Interviewer: One aspartate on a helix of our target, a Bacteroidota transporter, meets two arginines and a tyrosine from a nanobody.

The target is: MVSNDPLHGKTLEMILTQLVDHYGWPELGNRIRINCFISNPSIKSSLTFLRKTPWARQKVETLYVRMLKNRG

The starting nanobody is: DVQLQASGGGSVQAGGSLRLSCVASQNIFGEQAAGWYRQVPGSQRERVALIGDDFTIYAGSVEGRFTISRDNAKNSIYLQMNNLKPEDSAVYYCRAFYGGSYWGQGTQVTVSS

Computed backbone of the complex, before any changes:
Amino acid sequence: MVSNDPLHGKTLEMILTQLVDHYGWPELGNRIRINCFISNPSIKSSLTFLRKTPWARQKVETLYVRMLKNRG
Amino acid sequence: DVQLQASGGGSVQAGGSLRLSCVASQNIFGEQAAGWYRQVPGSQRERVALIGDDFTIYAGSVEGRFTISRDNAKNSIYLQMNNLKPEDSAVYYCRAFYGGSYWGQGTQVTVSS
Repeated sequence: MVSNDPLHGKTLEMILTQLVDHYGWPELGNRIRINCFISNPSIKSSLTFLRKTPWARQKVETLYVRMLKNRG
Repeated sequence: DVQLQASGGGSVQAGGSLRLSCVASQNIFGEQAAGWYRQVPGSQRERVALIGDDFTIYAGSVEGRFTISRDNAKNSIYLQMNNLKPEDSAVYYCRAFYGGSYWGQGTQVTVSS
């Protein structure tokens, strides 16, 4: 371990998949109100949107870090 | 909608191996994350392994013994289970992270000491 960054070594796909596993799409869409989580959600379509949309990606990453703290 | 069929379960002695397979009715594993879970009666399903395009994740209790893999040409995922222990006995389910998350039918794994 050479980093205190909780996102170190984590890809966006890995982060999103773990969020969906933990919350499910309905609850994830409730917590982060973006259309790709609400309407016909899928990993592929959500990654496409998040890779183009820094503010949405940041919300996803923030929620993921919060989820990791609550696991402990 | 999407149909998942899990197979490959059975009875083995401790230390043995099994390989589980899960085939989907649509070409979804190449575009979506997927995983294996297991459940003993009276407990919640627990995550065993996940796989995506650029990652794999394992439960600590199976790391080093189980390997998840994917074959997009066959629209399938697999779980190679080595050095099986009695505590690995459970019904194993496959899952695709497609839409509202679709689960396969379970396959029973029984490991006797």

What surrounds that aspartate?

Designer: It is target D21, held by binder Y37, R47 and R95, and the site continues along the helix through T17, M14 and E13. Numbering is sequential along each chain, with no antibody scheme. All the complexes here are models, and the outcomes are predicted from them rather than measured.

Interviewer: In CDR2, G52 grazes target E13, and F55 rests against E13, M14 and T17. What does G52H/F55M do?

Designer: It ranks far worse than the start, with no reliable placement on the target. Either swap could be responsible.

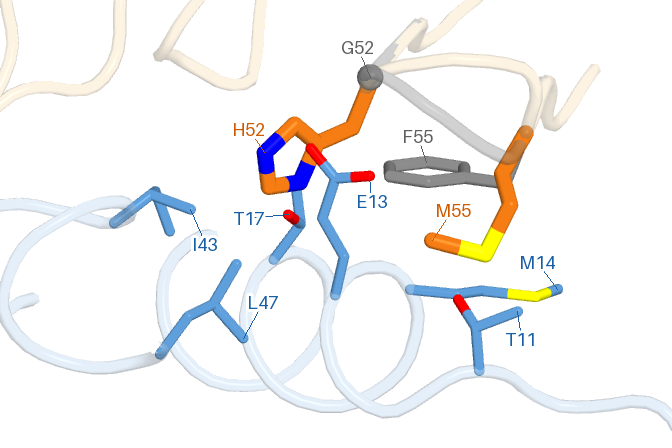
G52H/F55M overlaid on the earlier pose near target E13, M14 and T17, with old side chains gray, new ones orange and target residues blue. The close-ups each come from a single predicted structure, whose polar contacts are dashed; a bond that most other predictions lack is treated as absent in the text.

Interviewer: Q32I/F55R changes that phenylalanine along with CDR1's Q32, which hydrogen-bonds to the backbone of target I43. How does it fare?

Designer: This mutant comes out far behind, and its pose is uncertain. Arginine may suit the partly nonpolar patch poorly, but the effects aren't separated.

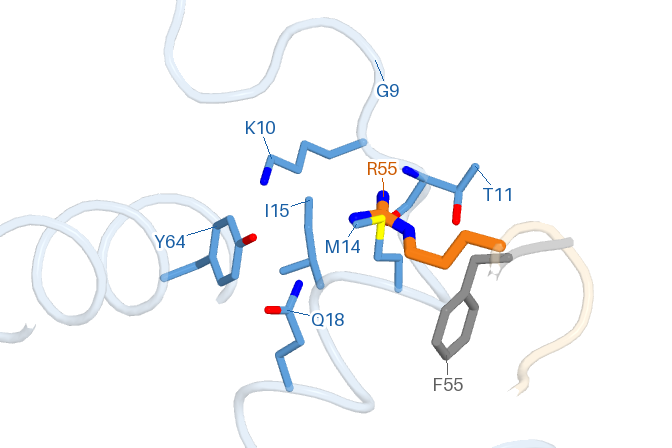
F55R overlaid on the earlier pose near target T11, M14 and Q18.

Interviewer: And Q32Y alone, replacing that hydrogen-bonding glutamine?

Designer: It ranks about level. Tyrosine loses the bond and leans on target K44, while binder E31 stops packing there, possibly an even trade. The start remains the incumbent.

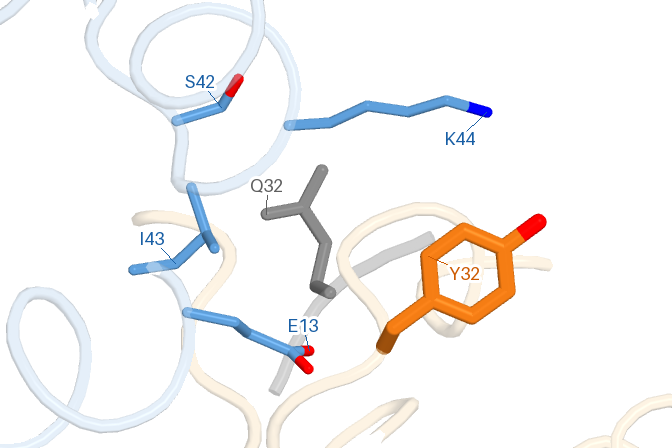
Q32Y beside target I43 and K44.

Interviewer: F55Y adds a hydroxyl to the ring lying over target E13, M14 and T17. What happens?

Designer: The swap is expected to hurt greatly. No dependable pose emerges; perhaps the patch cannot accommodate an extra polar group at the ring's tip.

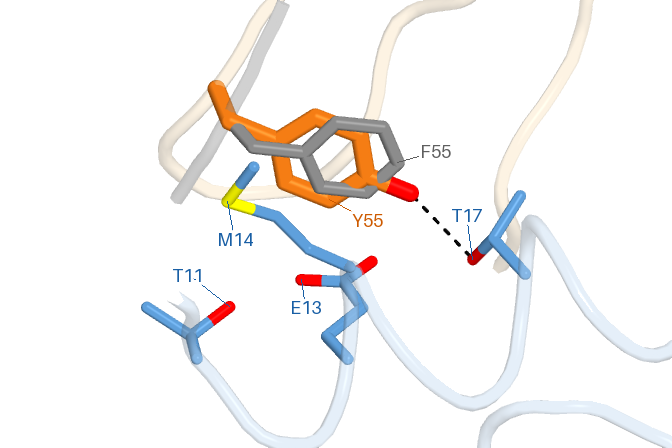
F55Y with target T11, E13, M14 and T17.

Interviewer: CDR2's D53 makes a backbone hydrogen bond with target E13, close to its like charge, and CDR3's R95 forms a salt bridge with target D21. What about D53V/R95A?

Designer: It falls far behind, without a trustworthy pose. Removing the salt bridge is a plausible cause, though valine may contribute.

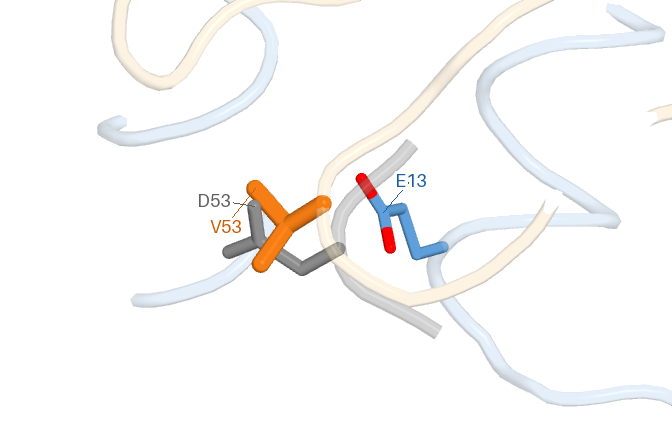
D53V beside target E13.

Interviewer: Binder D54 hydrogen-bonds to target T11, packs against T11 and E13, and has a backbone bond to E13 despite their shared charge. How does D54N do?

Designer: It ranks worse. Only the backbone bond survives, suggesting that the aspartate's contacts outweigh any repulsion.

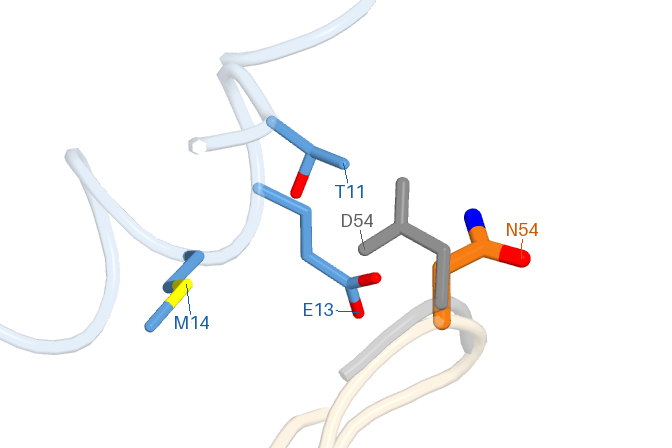
D54N near target T11, E13 and M14.

Interviewer: D53N/F97Y changes the other aspartate near target E13, plus the CDR3 ring covering target T17, V20 and D21. The result?

Designer: It comes out behind in the prediction. Its placement is too uncertain for contacts to explain why.

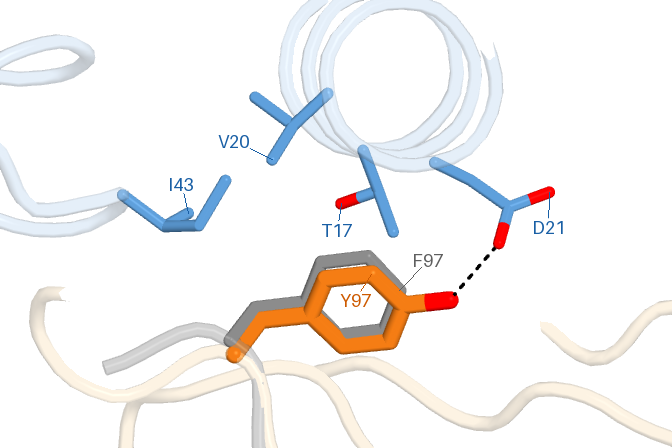
F97Y among target T17, V20, D21 and I43.

Interviewer: D53S/T56I alters that same neighbor of target E13 and a CDR2 threonine with no consistent contact. Where does it land?

Designer: It ranks better and becomes the incumbent, so both swaps carry forward. S53 keeps the backbone bond and adds a side-chain hydrogen bond to E13, while I56 still has no regular partner. Trading repulsion for a bond probably helps, though serine isn't tested alone. Elsewhere, binder F97 gains packing against target I43, Q32 loses its bond there, and E31 stops packing against target K44.

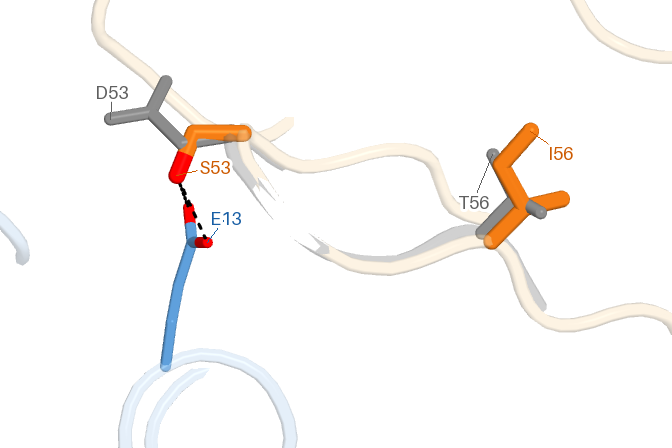
D53S/T56I with target E13.

Interviewer: What of S53R/F55W, replacing the serine bonded to target E13 and the ring over E13, M14 and T17?

Designer: It ranks far below the new incumbent. Tryptophan keeps the packing and bonds to E13, but R53 lacks serine's side-chain bond and approaches the positive target R51. Binder D54 also loses its T11 contacts and its backbone bond to E13, so the larger pair may displace the loop.

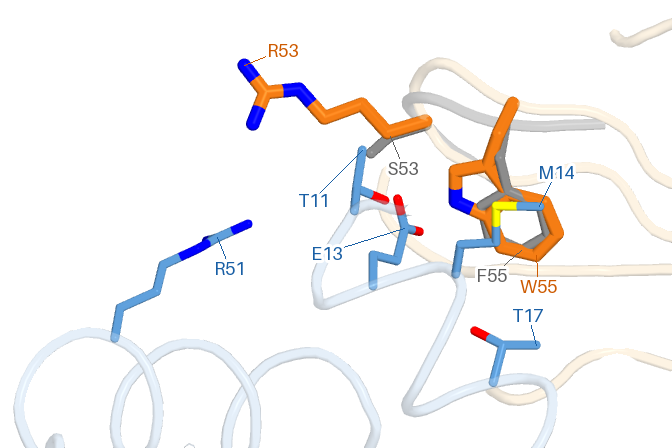
S53R/F55W near target E13, M14, T17 and R51.

Interviewer: CDR2's L50 brushes target T17, and CDR3's G99 has a backbone hydrogen bond to target W25. And L50I/G99L?

Designer: The pair is expected to hurt a great deal. I50 makes only glancing contacts, L99 lies against target N40 without the W25 bond, and binder F97 leaves target I43. CDR3 may be shifting, but neither swap is isolated.

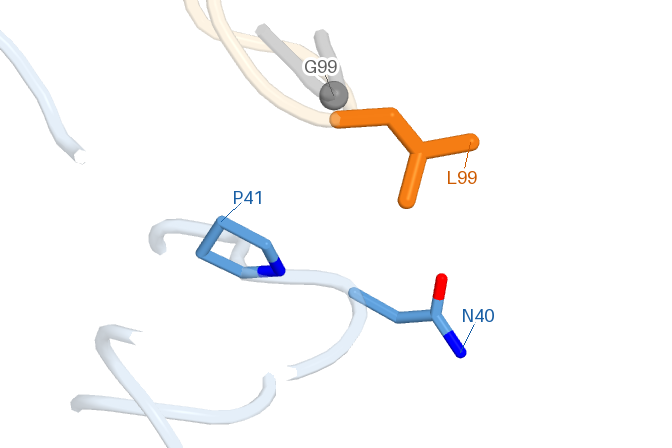
G99L beside target N40 and P41.

Interviewer: Binder I57 sits against target M14 and Q18. How does I57Y compare?

Designer: It comes out behind. Tyrosine retains M14 but loses Q18, so the compact, branched side chain seems the closer fit.

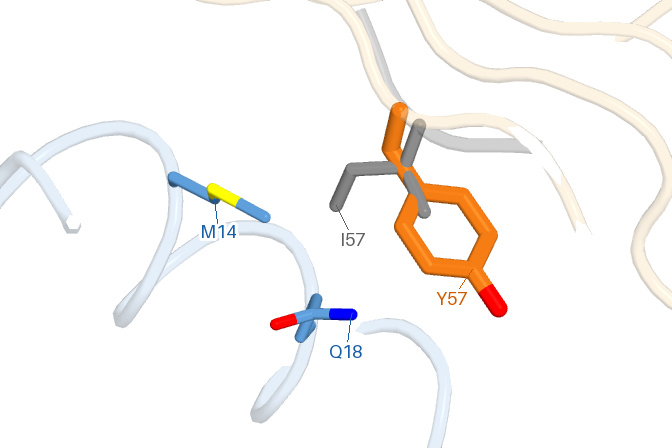
I57Y with target M14 and Q18.

Interviewer: What if G52N gives a side chain to the glycine skimming target E13?

Designer: That ranks far worse and yields no convincing pose. There may be too little room, or the loop may need glycine's backbone freedom.

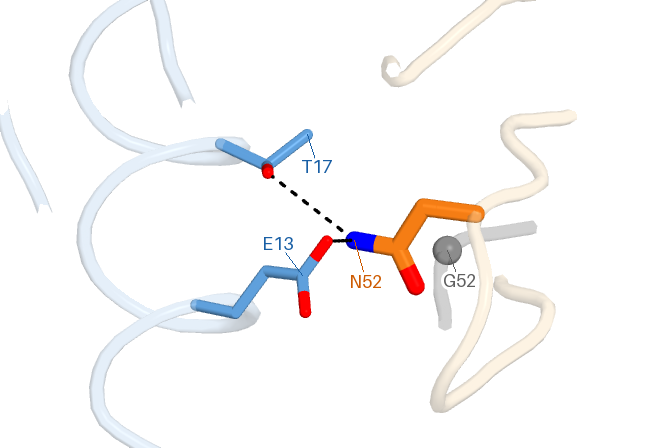
G52N near target E13 and T17.

Interviewer: Binder Q32 now only brushes target I43 and K44, while R95 still pairs with target D21. What does Q32N/R95Y do?

Designer: This mutant lands far behind. N32 stays peripheral, and Y95 finds no lasting contact. Binder E31 regains packing against K44 and G99 a backbone bond to target P41, but these probably cannot offset the missing salt bridge.

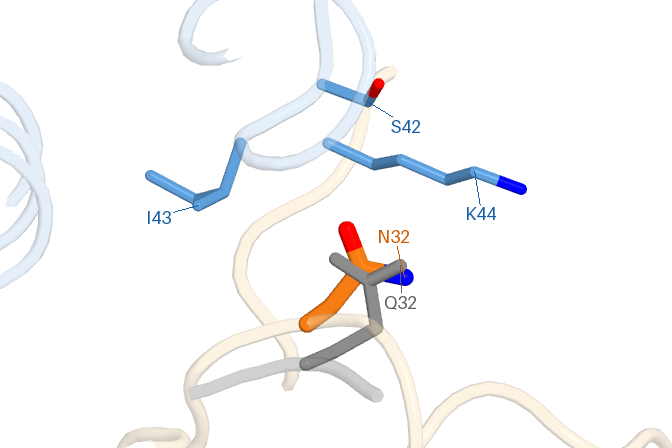
Q32N beside target S42, I43 and K44.

Interviewer: And F97N, where the ring covers target T17, V20, D21 and I43?

Designer: It ranks far worse, with its placement unresolved. A small polar amide presumably cannot replace that broad nonpolar surface.

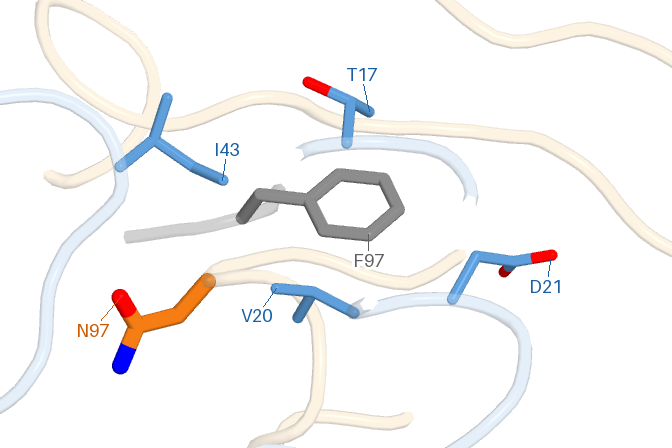
F97N among target T17, V20, D21 and I43.

Interviewer: How does F55Y, over target E13, M14 and T17, fare with S53 and I56 present?

Designer: Again it comes out far behind, with no settled pose. The hydroxyl appears unwelcome in both backgrounds.

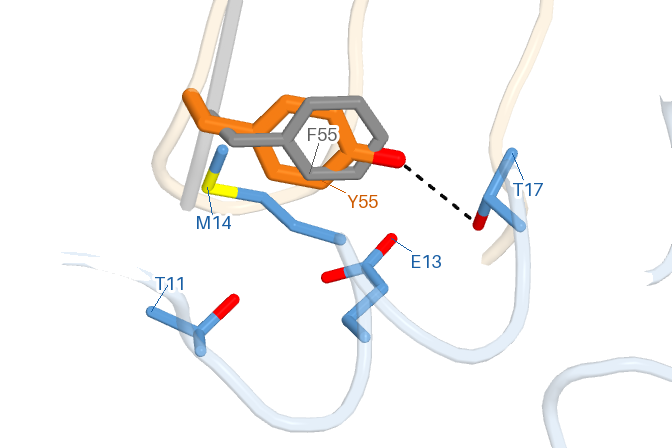
F55Y near target T11, E13, M14 and T17.

Interviewer: In CDR1, A33 makes only light contact with target T17 and I43. What about A33P?

Designer: It comes out far ahead and is carried forward in the new incumbent. Proline nestles against target E13, T17 and I43, although binder D54 stops packing against E13 and F97 against I43. Its ring likely fills a gap and may also stiffen the loop.

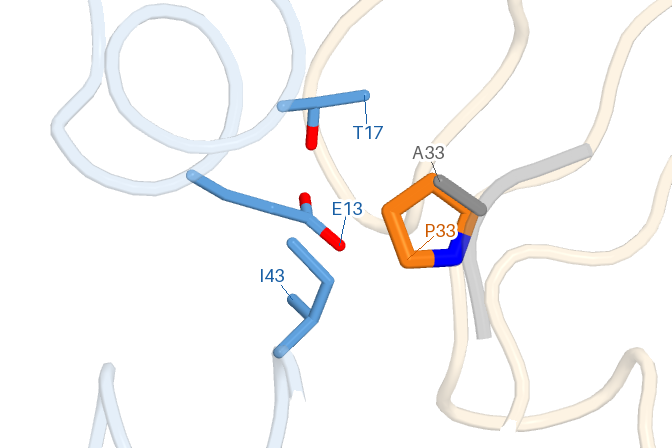
A33P with target E13, T17 and I43.

Interviewer: G52A adds a methyl where glycine grazes target E13. What follows?

Designer: A far worse ranking. Binder A52 and D54 now press against E13, while P33 loses that contact. Even a methyl seems to disturb the fit.

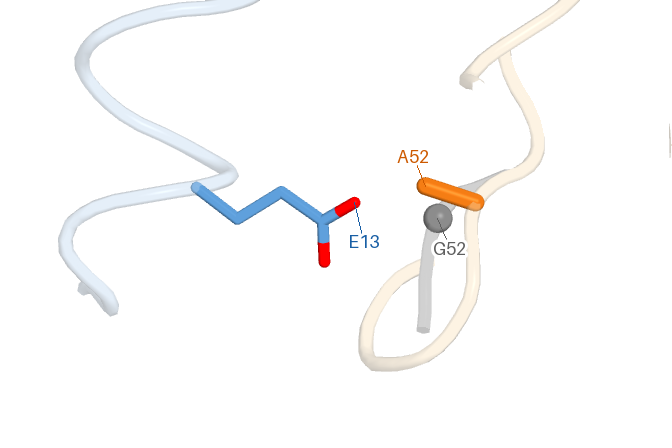
G52A beside target E13.

Interviewer: CDR1's E31 forms a salt bridge with target K44. And E31D?

Designer: The prediction hardly moves, and E31 stays. The shorter acid keeps the bridge, suggesting that exact reach matters little.

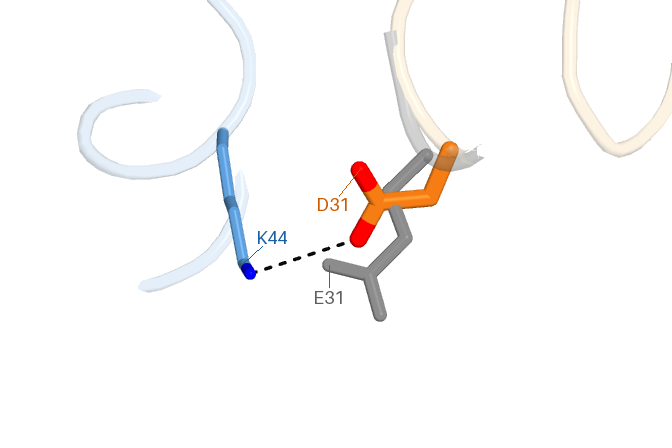
E31D beside target K44.

Interviewer: Binder Q32 now bonds to the backbone of target K44, and G99 just skims target W25 and P41. How does Q32N/G99R rank?

Designer: About the same, so the incumbent stands. N32 has no persistent contact, while R99 makes a backbone bond to W25, perhaps compensating. This also points toward R95Y as the costly half of Q32N/R95Y.

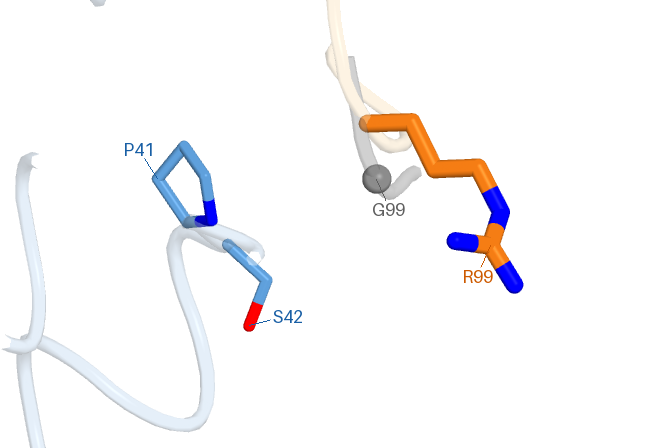
G99R near target P41 and S42.

Interviewer: Which design is best overall?

Designer: A33P/D53S/T56I, which ranks far better than the start and has a confidently predicted interface.

Its sequence is: DVQLQASGGGSVQAGGSLRLSCVASQNIFGEQPAGWYRQVPGSQRERVALIGSDFIIYAGSVEGRFTISRDNAKNSIYLQMNNLKPEDSAVYYCRAFYGGSYWGQGTQVTVSS

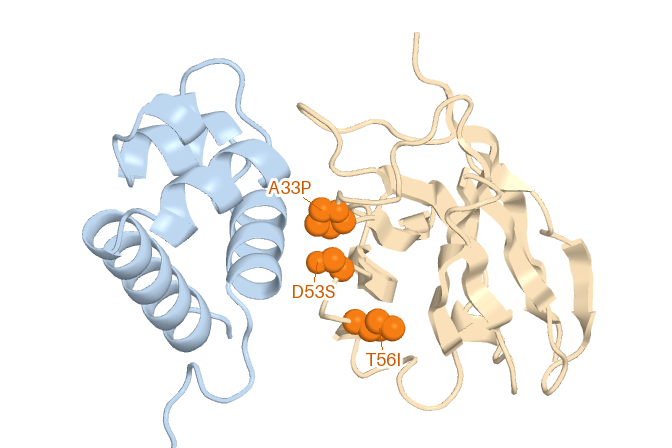
The whole final complex, with the target pale blue, the binder pale orange and the A33P/D53S/T56I side chains as orange spheres.

Interviewer: So what does this target want from a binder?

Designer: The predictions favor close nonpolar packing along its helix: binder P33 against target E13, T17 and I43, F55 over E13, M14 and T17, I57 against M14 and Q18, and F97 over T17, V20 and D21.

Around that packing, they favor matched polar partners. Target D21 takes binder R95, supported by framework Y37 and R47, which are never varied. Target T11 takes binder D54, and target K44 accepts either acid at binder position 31. Target E13 appears to suit a small hydrogen-bond donor at binder position 53, though serine's gain comes together with T56I.

On the binder, the predictions argue against adding a side chain at G52, replacing F55 even with tyrosine, putting a small polar residue at F97, enlarging I57 to tyrosine and, probably, removing R95's charge. Positions 31 and 32, at the edge of the site, look the most forgiving.